Designing a minibinder against an archaeal hemerythrin domain

The target is a hemerythrin domain-containing protein from a Candidatus Woesearchaeota archaeon, and the sequence used may be just one domain of it.

Target sequence: MDLIQQLKQEHIEILRLFEGMDLRLLKETIITHLELENNLLYPALAKCKEKEPKELSLKFSKEMIGISKKTLVFFGKYEKINVLKLRKDVEFNKGLAERIMEIKKRFAIEESILFPAYEKYVRG

The starting binder, 85 residues long: QISQSERIILYYLLRLFKRLLRAANDDDDDDEYFDKLFDRFDNKVKGNKELSKFFKKFRKLYKKKGNRKAVVRRFLRFIRRRLAR

Predicted starting complex, target first:
């Protein structure tokens, strides 16, 4: 399985895990996903001769720093709290919905812009 | 030199072992949670025969509950050396 296929599968897995309330597994899955992007995806785009993949790598990696910080802080706050309490916690559920929306939006942009750029400029 | 598919698996294992080392340092002994995590990682290593054997050996040693910290450090060192190539 190539890198883009693996990252797309991880997008599906992550979104499914948001529904399952296993916040510890969800957090680890997101961190591993980000490490693949940071160590394999962004560096490959940054090494291209063309300007476009370099600019996409810089823009997307900078934006992901902010998204990942907010997401990891959110999970750090709640990951050890009893699930039954979390289901009833208004602030948690509001924050979770916000994280899901932001991550869904980011994944869609990655699949429509970033991943095709990798396929075009890195894979050829 | 390692393939992209092997490198992907090595990054999965790197993250897992870093997490387990932190858990050992914090005396976090949630065996049920880690068993679920290990089952997911069995699927991630499946396409690589060498790393599948490596992960099975890790699981056996980790289950014995001897010196988990030392077991995790040993296996983490292997992953780091492989990625440094």
């Amino acid at each position: 399985m190539d890198l883009i296929q693996q990252l797309k599968q991880e997008h599906i897995e992550i979104l499914r895990l948001f529904e399952g309330m296993d916040l510890r597994l969800l957090k680890e899955t997101i961190i591993t996903h980000l490490e693949l992007e940071n160590n394999l995806l962004y560096p490959a785009l940054a090494k291209c001769k063309e300007k476009e993949p370099k600019e996409l790598s810089l823009k997307f990696s900078k934006e992901m720093i902010g998204i990942s910080k907010k997401t990891l802080v959110f999970f750090g706050k709640y990951e050890k709290i009893n699930v039954l309490k979390l289901r009833k916690d208004v602030e948690f559920n509001k924050g979770l919905a916000e994280r899901i929306m932001e991550i869904k939006k980011r994944f869609a942009i990655e699949e429509s812009i970033l991943f095709p750029a990798y396929e075009k400029y890195v894979r050829g | 030199q390692i393939s992209q598919s092997e490198r992907i698996i090595l990054y999965y294992l790197l993250r897992l072992f870093k997490r387990l080392l932190r858990a050992a340092n914090d005396d976090d002994d949630d065996d049920e949670y880690f068993d679920k995590l290990f089952d997911r990682f069995d699927n991630k290593v499946k396409g690589n025969k060498e790393l599948s054997k490596f992960f099975k050996k890790f699981r056996k040693l980790y289950k014995k509950k001897g010196n988990r910290k030392a077991v995790v450090r040993r296996f983490l060192r292997f992953i780091r050396r492989r990625l440094a190539r």

The site is mostly helical. It includes the target's acidic E10, E13, D22, E28 and E35, its basic R24, and uncharged residues such as L3, L25, I31, T32, L36 and L40. The binder meets it with its first two helices and the loop between them.

All structures and effects on binding here are computed, not measured, and reflect how a structure prediction model judges the interface. Each variant carries one mutation in the binder and is compared with the baseline, the best design so far.

We begin with N67E, which puts a negative charge on a loop residue that has no steady contact with the target. The variant ranks about level with the baseline. E67 makes no steady contact either, which probably explains the indifference, although elsewhere binder Q4 loses its hydrogen bond to the backbone of target L3.

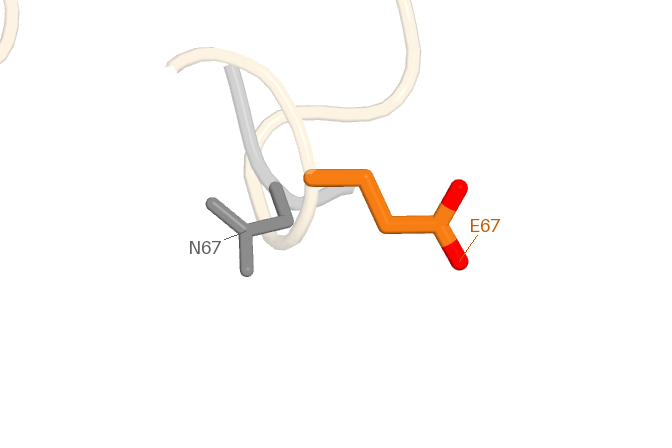
Close-up of N67E with no target residue near enough to draw; in the close-ups, old side chains are gray, new ones orange and target residues blue. In every panel, a dashed line is a polar contact in that particular model; the text follows the consensus of the predictions, so the two can differ.

Q1G removes the side chain of the binder's first residue, which also lacks a steady partner. Predicted binding is essentially unchanged. The glycine stays clear of the target too, so there seems to be little at stake here.

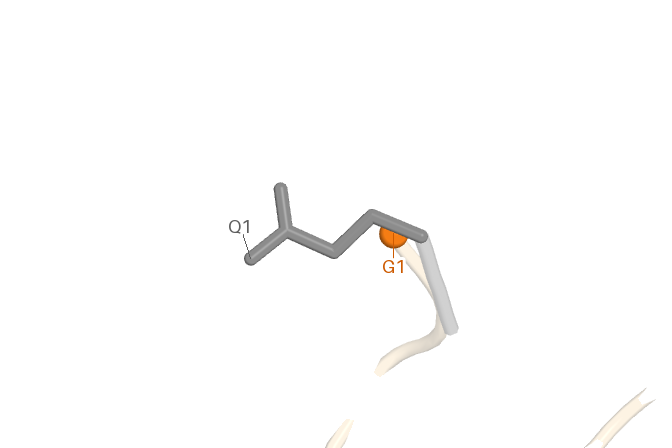
Close-up of Q1G, with no target residue near enough to draw.

D28I replaces an aspartate in the binder's acidic loop, where it forms a salt bridge with target R24. This variant ranks lower, and the model cannot place it on the target with confidence. Isoleucine cannot pair with arginine's charge, so losing the bridge is a likely cause.

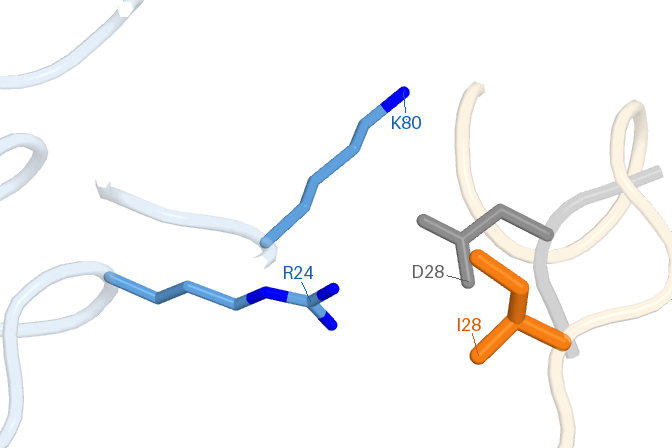
Close-up of D28I with target R24 and K80.

L37E turns a second-helix leucine that only grazes target L25 into an acid. The ranking hardly moves. The glutamate grazes L25 in the same way, while binder Y12 stops packing against target Q6, R15 leaves target E35, and R19 is no longer close to the like charge of target R24. These shifts may be minor or may offset each other.

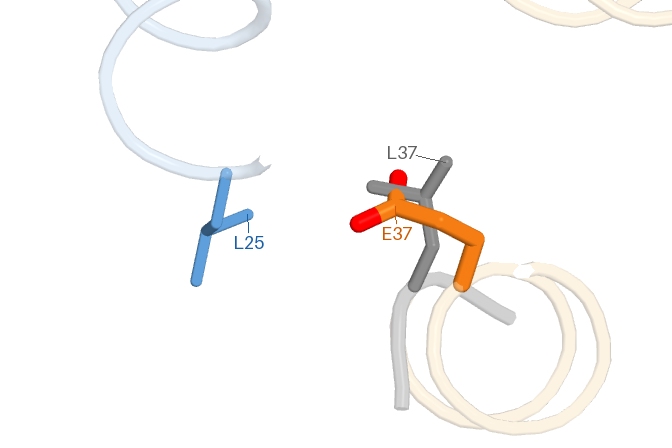
Close-up of L37E with target L25.

K44Q alters a lysine on the second helix that forms a salt bridge with target E13. The mutation is predicted to impair binding, and no reliable pose emerges. Glutamine is still long and polar, which suggests that the missing ingredient is the positive charge.

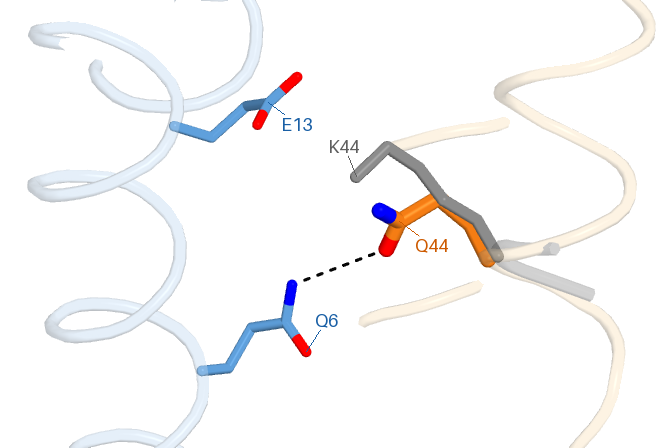
Close-up of K44Q with target Q6 and E13.

R19Y acts on a first-helix arginine that packs against target E28 and forms a salt bridge with it, but also lies near the positive target R24. The result is a tie with the baseline. The tyrosine hydrogen-bonds to target D22 and lies against R24, L25 and E28. Among other changes, binder D30 loses its bridge to R24 and binder R40 approaches the like-charged target R16, so gains and losses plausibly cancel.

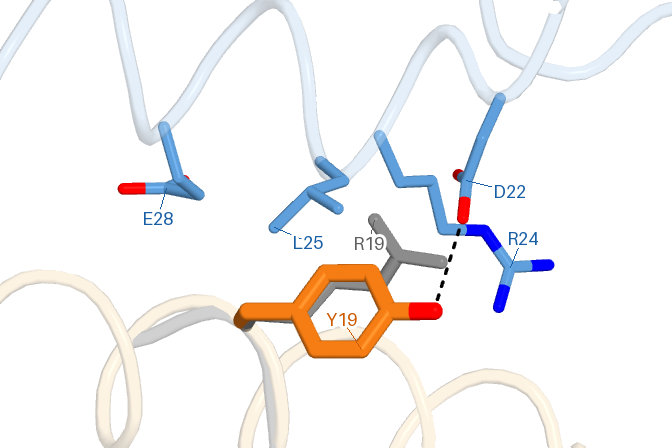
Close-up of R19Y, with the old binder laid onto the new pose, showing target D22, R24, L25 and E28.

Q4T shortens a first-helix glutamine that hydrogen-bonds to target Y118 and to the backbone of target L3. The variant ranks much the same. Threonine makes neither bond and merely brushes L3, so these bonds appear to contribute little.

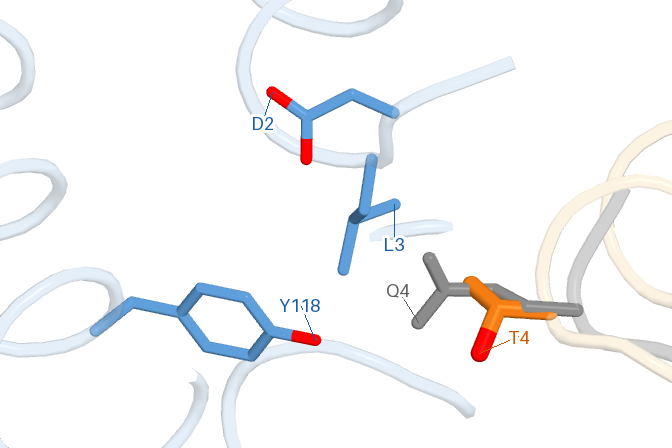
Close-up of Q4T with target D2, L3 and Y118.

K44V returns to the lysine paired with target E13, this time with a short, nonpolar side chain. It is predicted to bind far worse, and its placement is uncertain. Like glutamine, valine lacks the charge; it also lacks reach and polarity and suits helices poorly, which may explain the larger drop.

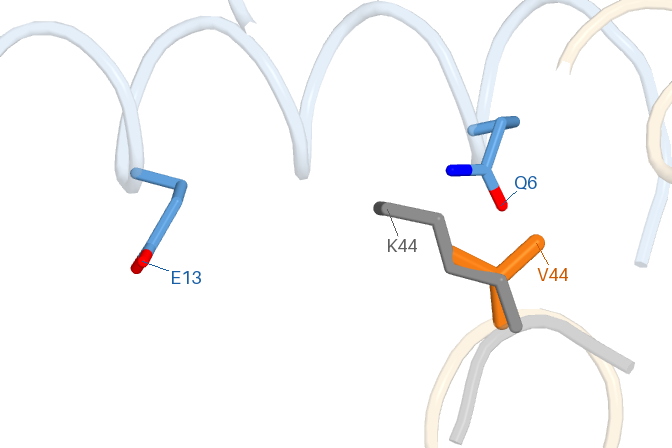
Close-up of K44V with target Q6 and E13.

Y33H changes a second-helix tyrosine that rests against target R24 and hydrogen-bonds to the backbone of target R24 and L25. The variant ranks higher and becomes the baseline. Histidine keeps the packing without those bonds. Further along, binder K44 gains a salt bridge to target E10, while Q4 loses its bond to target L3. Perhaps the smaller ring lets the helix settle closer to the acidic patch.

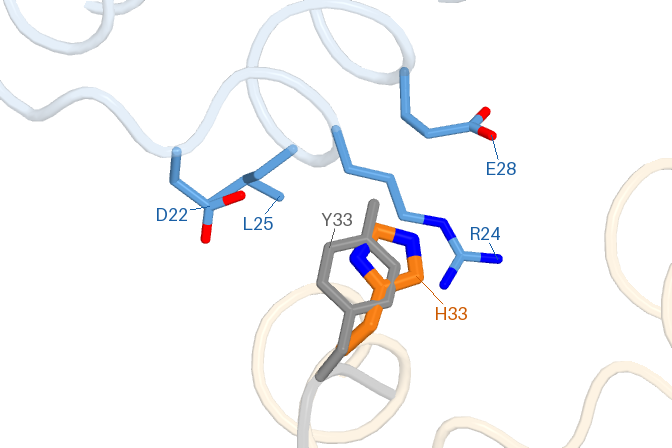
Close-up of Y33H with target D22, R24, L25 and E28.

L37N puts a short polar residue in place of the leucine, which now lightly touches target L25 and E28. It ranks far lower, with no trustworthy pose. Such faint contacts do not explain the drop, especially as glutamate was tolerated in the earlier baseline. Leucine and glutamate both favor helices and asparagine does not, so the binder's own helix may be what suffers.

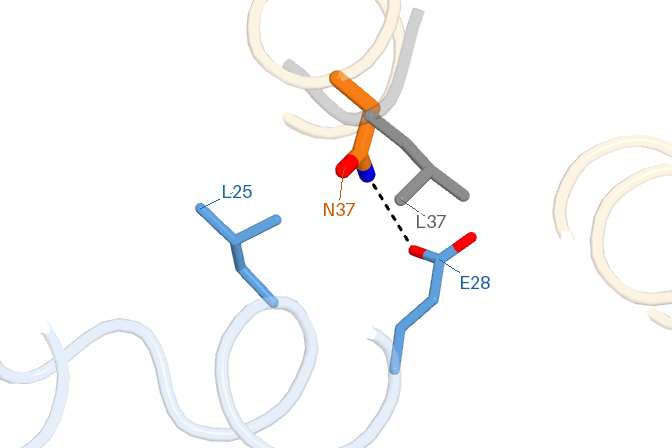
Close-up of L37N with target L25 and E28.

R40H replaces a second-helix arginine that packs against target E13, L17 and L25, forms a salt bridge with E13, and sits near the positive target R16. The mutation is predicted to improve binding and joins Y33H in the baseline. Histidine still packs against E13 and L25, giving up both the bridge and the close approach to R16. Binder L37 now packs against target E28, and F41 against target T32. Less repulsion and a snugger helix are plausible reasons.

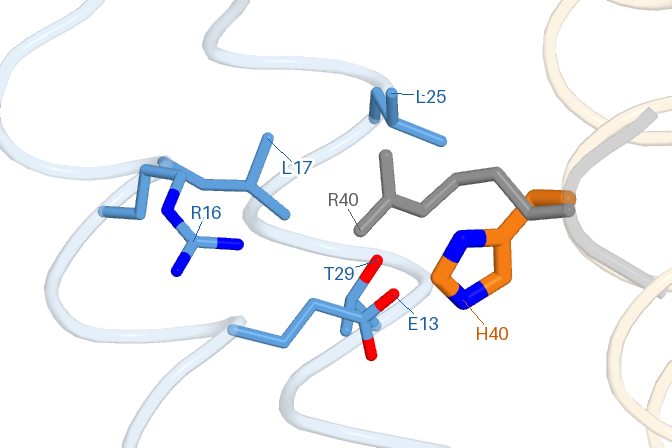
Close-up of R40H with target E13, R16, L17, L25 and T29.

R15Q neutralizes a first-helix arginine that forms a salt bridge with target E28 and lies across target I31, T32 and E35. The variant is predicted to bind far worse. Glutamine keeps all of that packing and loses the bridge, which points to the charge as the important feature.

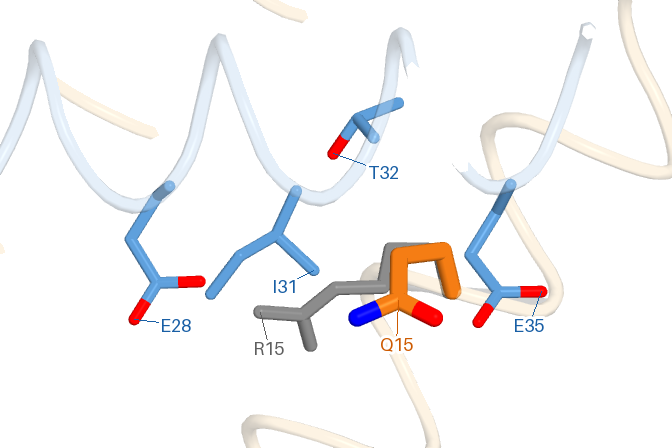
Close-up of R15Q with target E28, I31, T32 and E35.

R19E reverses the charge of the arginine that pairs with target E28 and lies near target R24. It ranks higher and is carried forward with the two histidines. The contacts do not readily explain this: E19 packs against the like-charged E28, and binder R22 now approaches the like-charged R24. One possibility is that an acid suits the broader surroundings of R24, while binder R15 already supplies a partner for E28.

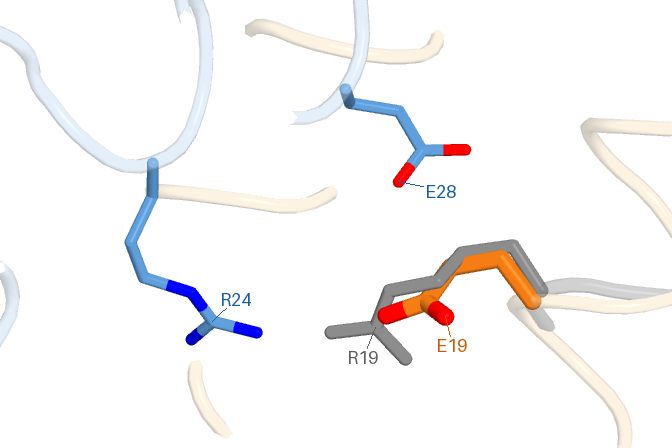
Close-up of R19E with target R24 and E28.

R15Q is now tested in this new baseline, where the arginine forms salt bridges with both target E28 and E35 and packs against I31, T32 and E35. The mutation is predicted to impair binding, though less sharply than before. Glutamine retains only the packing against I31 and T32. Both backgrounds suggest that these target acids need a positive partner.

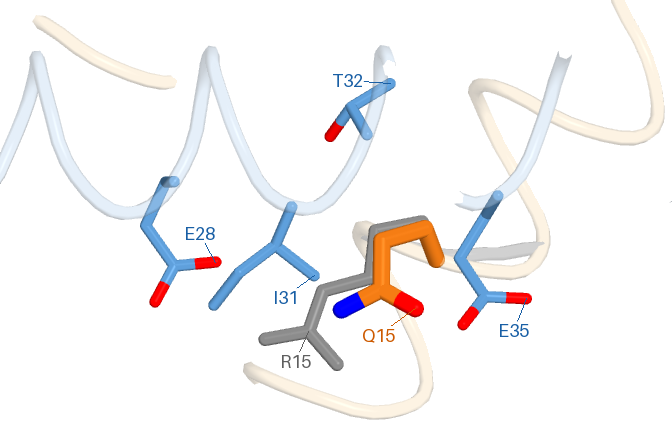
Close-up of R15Q in the baseline carrying R19E, with target E28, I31, T32 and E35.

E19K makes position 19 positive again, replacing the glutamate that rests against target E28. The variant ranks far lower. Lysine does form a salt bridge with E28, but binder D28 loses its bridge to target R24 and H40 stops packing against target E13, among other shifts. A favorable local pair apparently cannot make up for disturbing the wider interface.

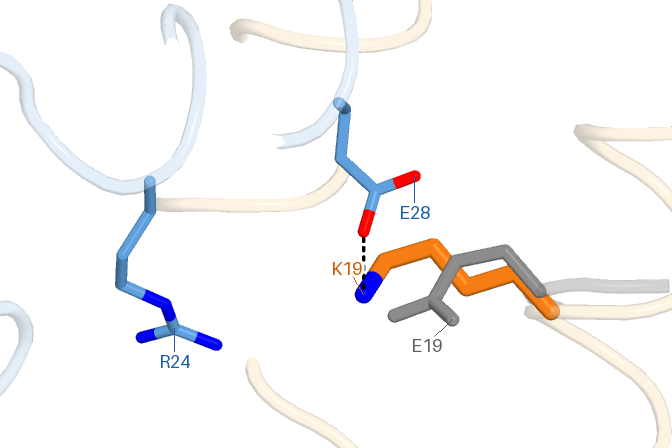
Close-up of E19K with target R24 and E28.

S5K lengthens a first-helix serine that scarcely reaches target M1. Predicted binding stays about the same. The lysine packs against M1, while binder K44 loses its bridge to target E10; the two effects may be small or may balance.

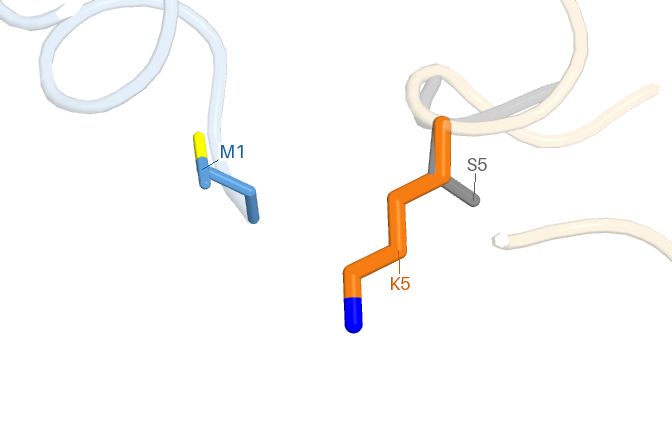
Close-up of S5K with target M1.

E19L exchanges the glutamate beside target E28 for an uncharged, nonpolar residue. It is predicted to bind far worse. Leucine still packs against E28, but binder L37 no longer does; binder H33 gains a hydrogen bond to target R24, and R22 moves away from R24. Since leucine falls short and tyrosine only matched arginine, removing the positive charge seems insufficient. The acid itself probably helps, though no direct contact shows how.

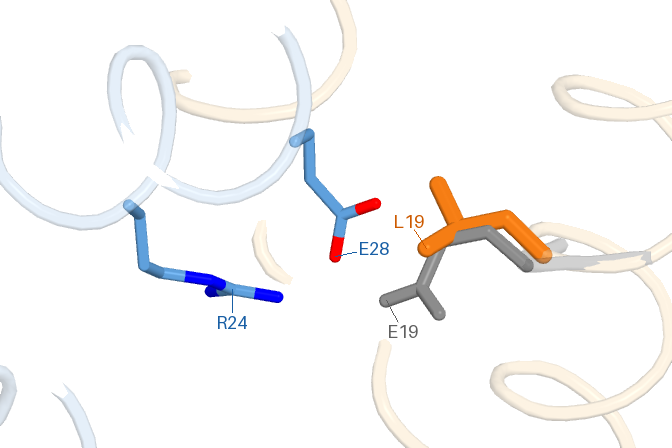
Close-up of E19L with target R24 and E28.

N43E adds an acid to the second helix at a position with no steady target contact. The ranking shows no real change. E43 finds no partner either, which probably makes its charge unimportant.

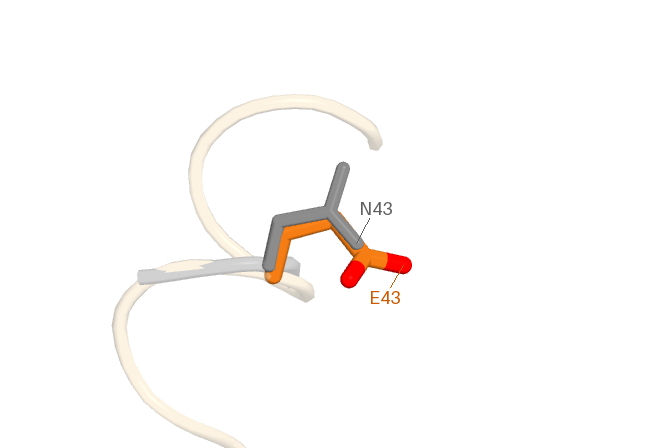
Close-up of N43E, with no target residue near enough to draw.

The best design overall carries R19E, Y33H and R40H. It ranks far higher than the start, and its interface is predicted with confidence.

Final sequence: QISQSERIILYYLLRLFKELLRAANDDDDDDEHFDKLFDHFDNKVKGNKELSKFFKKFRKLYKKKGNRKAVVRRFLRFIRRRLAR

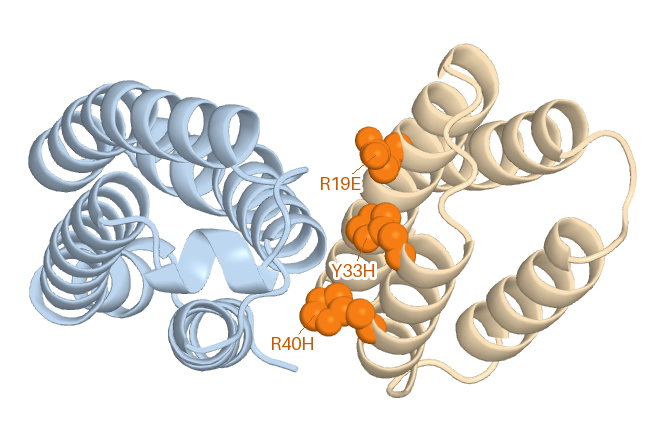
The whole final complex, with the target pale blue, the binder pale orange and the side chains that differ from the start as orange spheres.

The predictions favor a binder that meets the target's acids with well-placed positive charges: R15 for target E28 and E35, and K44 for target E10 and E13. Near target R24 they favor acids, with binder D28 forming a salt bridge alongside D30, and glutamate preferred at position 19. On the second helix they favor histidine over the larger original residues at 33 and 40, with H40 hydrogen-bonding to target E13 in the final model, and a helix-friendly residue such as leucine at 37.

Binder R7, I8, Y11, Y12 and F41 supply packing across target L3, T32, L36, N39 and L40, and Y12 hydrogen-bonds to target Q6 and E10, but these positions go untested. Binder positions 1, 4, 5, 43 and 67 tolerate the mutations tried. On these predictions, avoid neutralizing binder R15, D28 or K44, placing asparagine at 37, or trading E19 for lysine or leucine.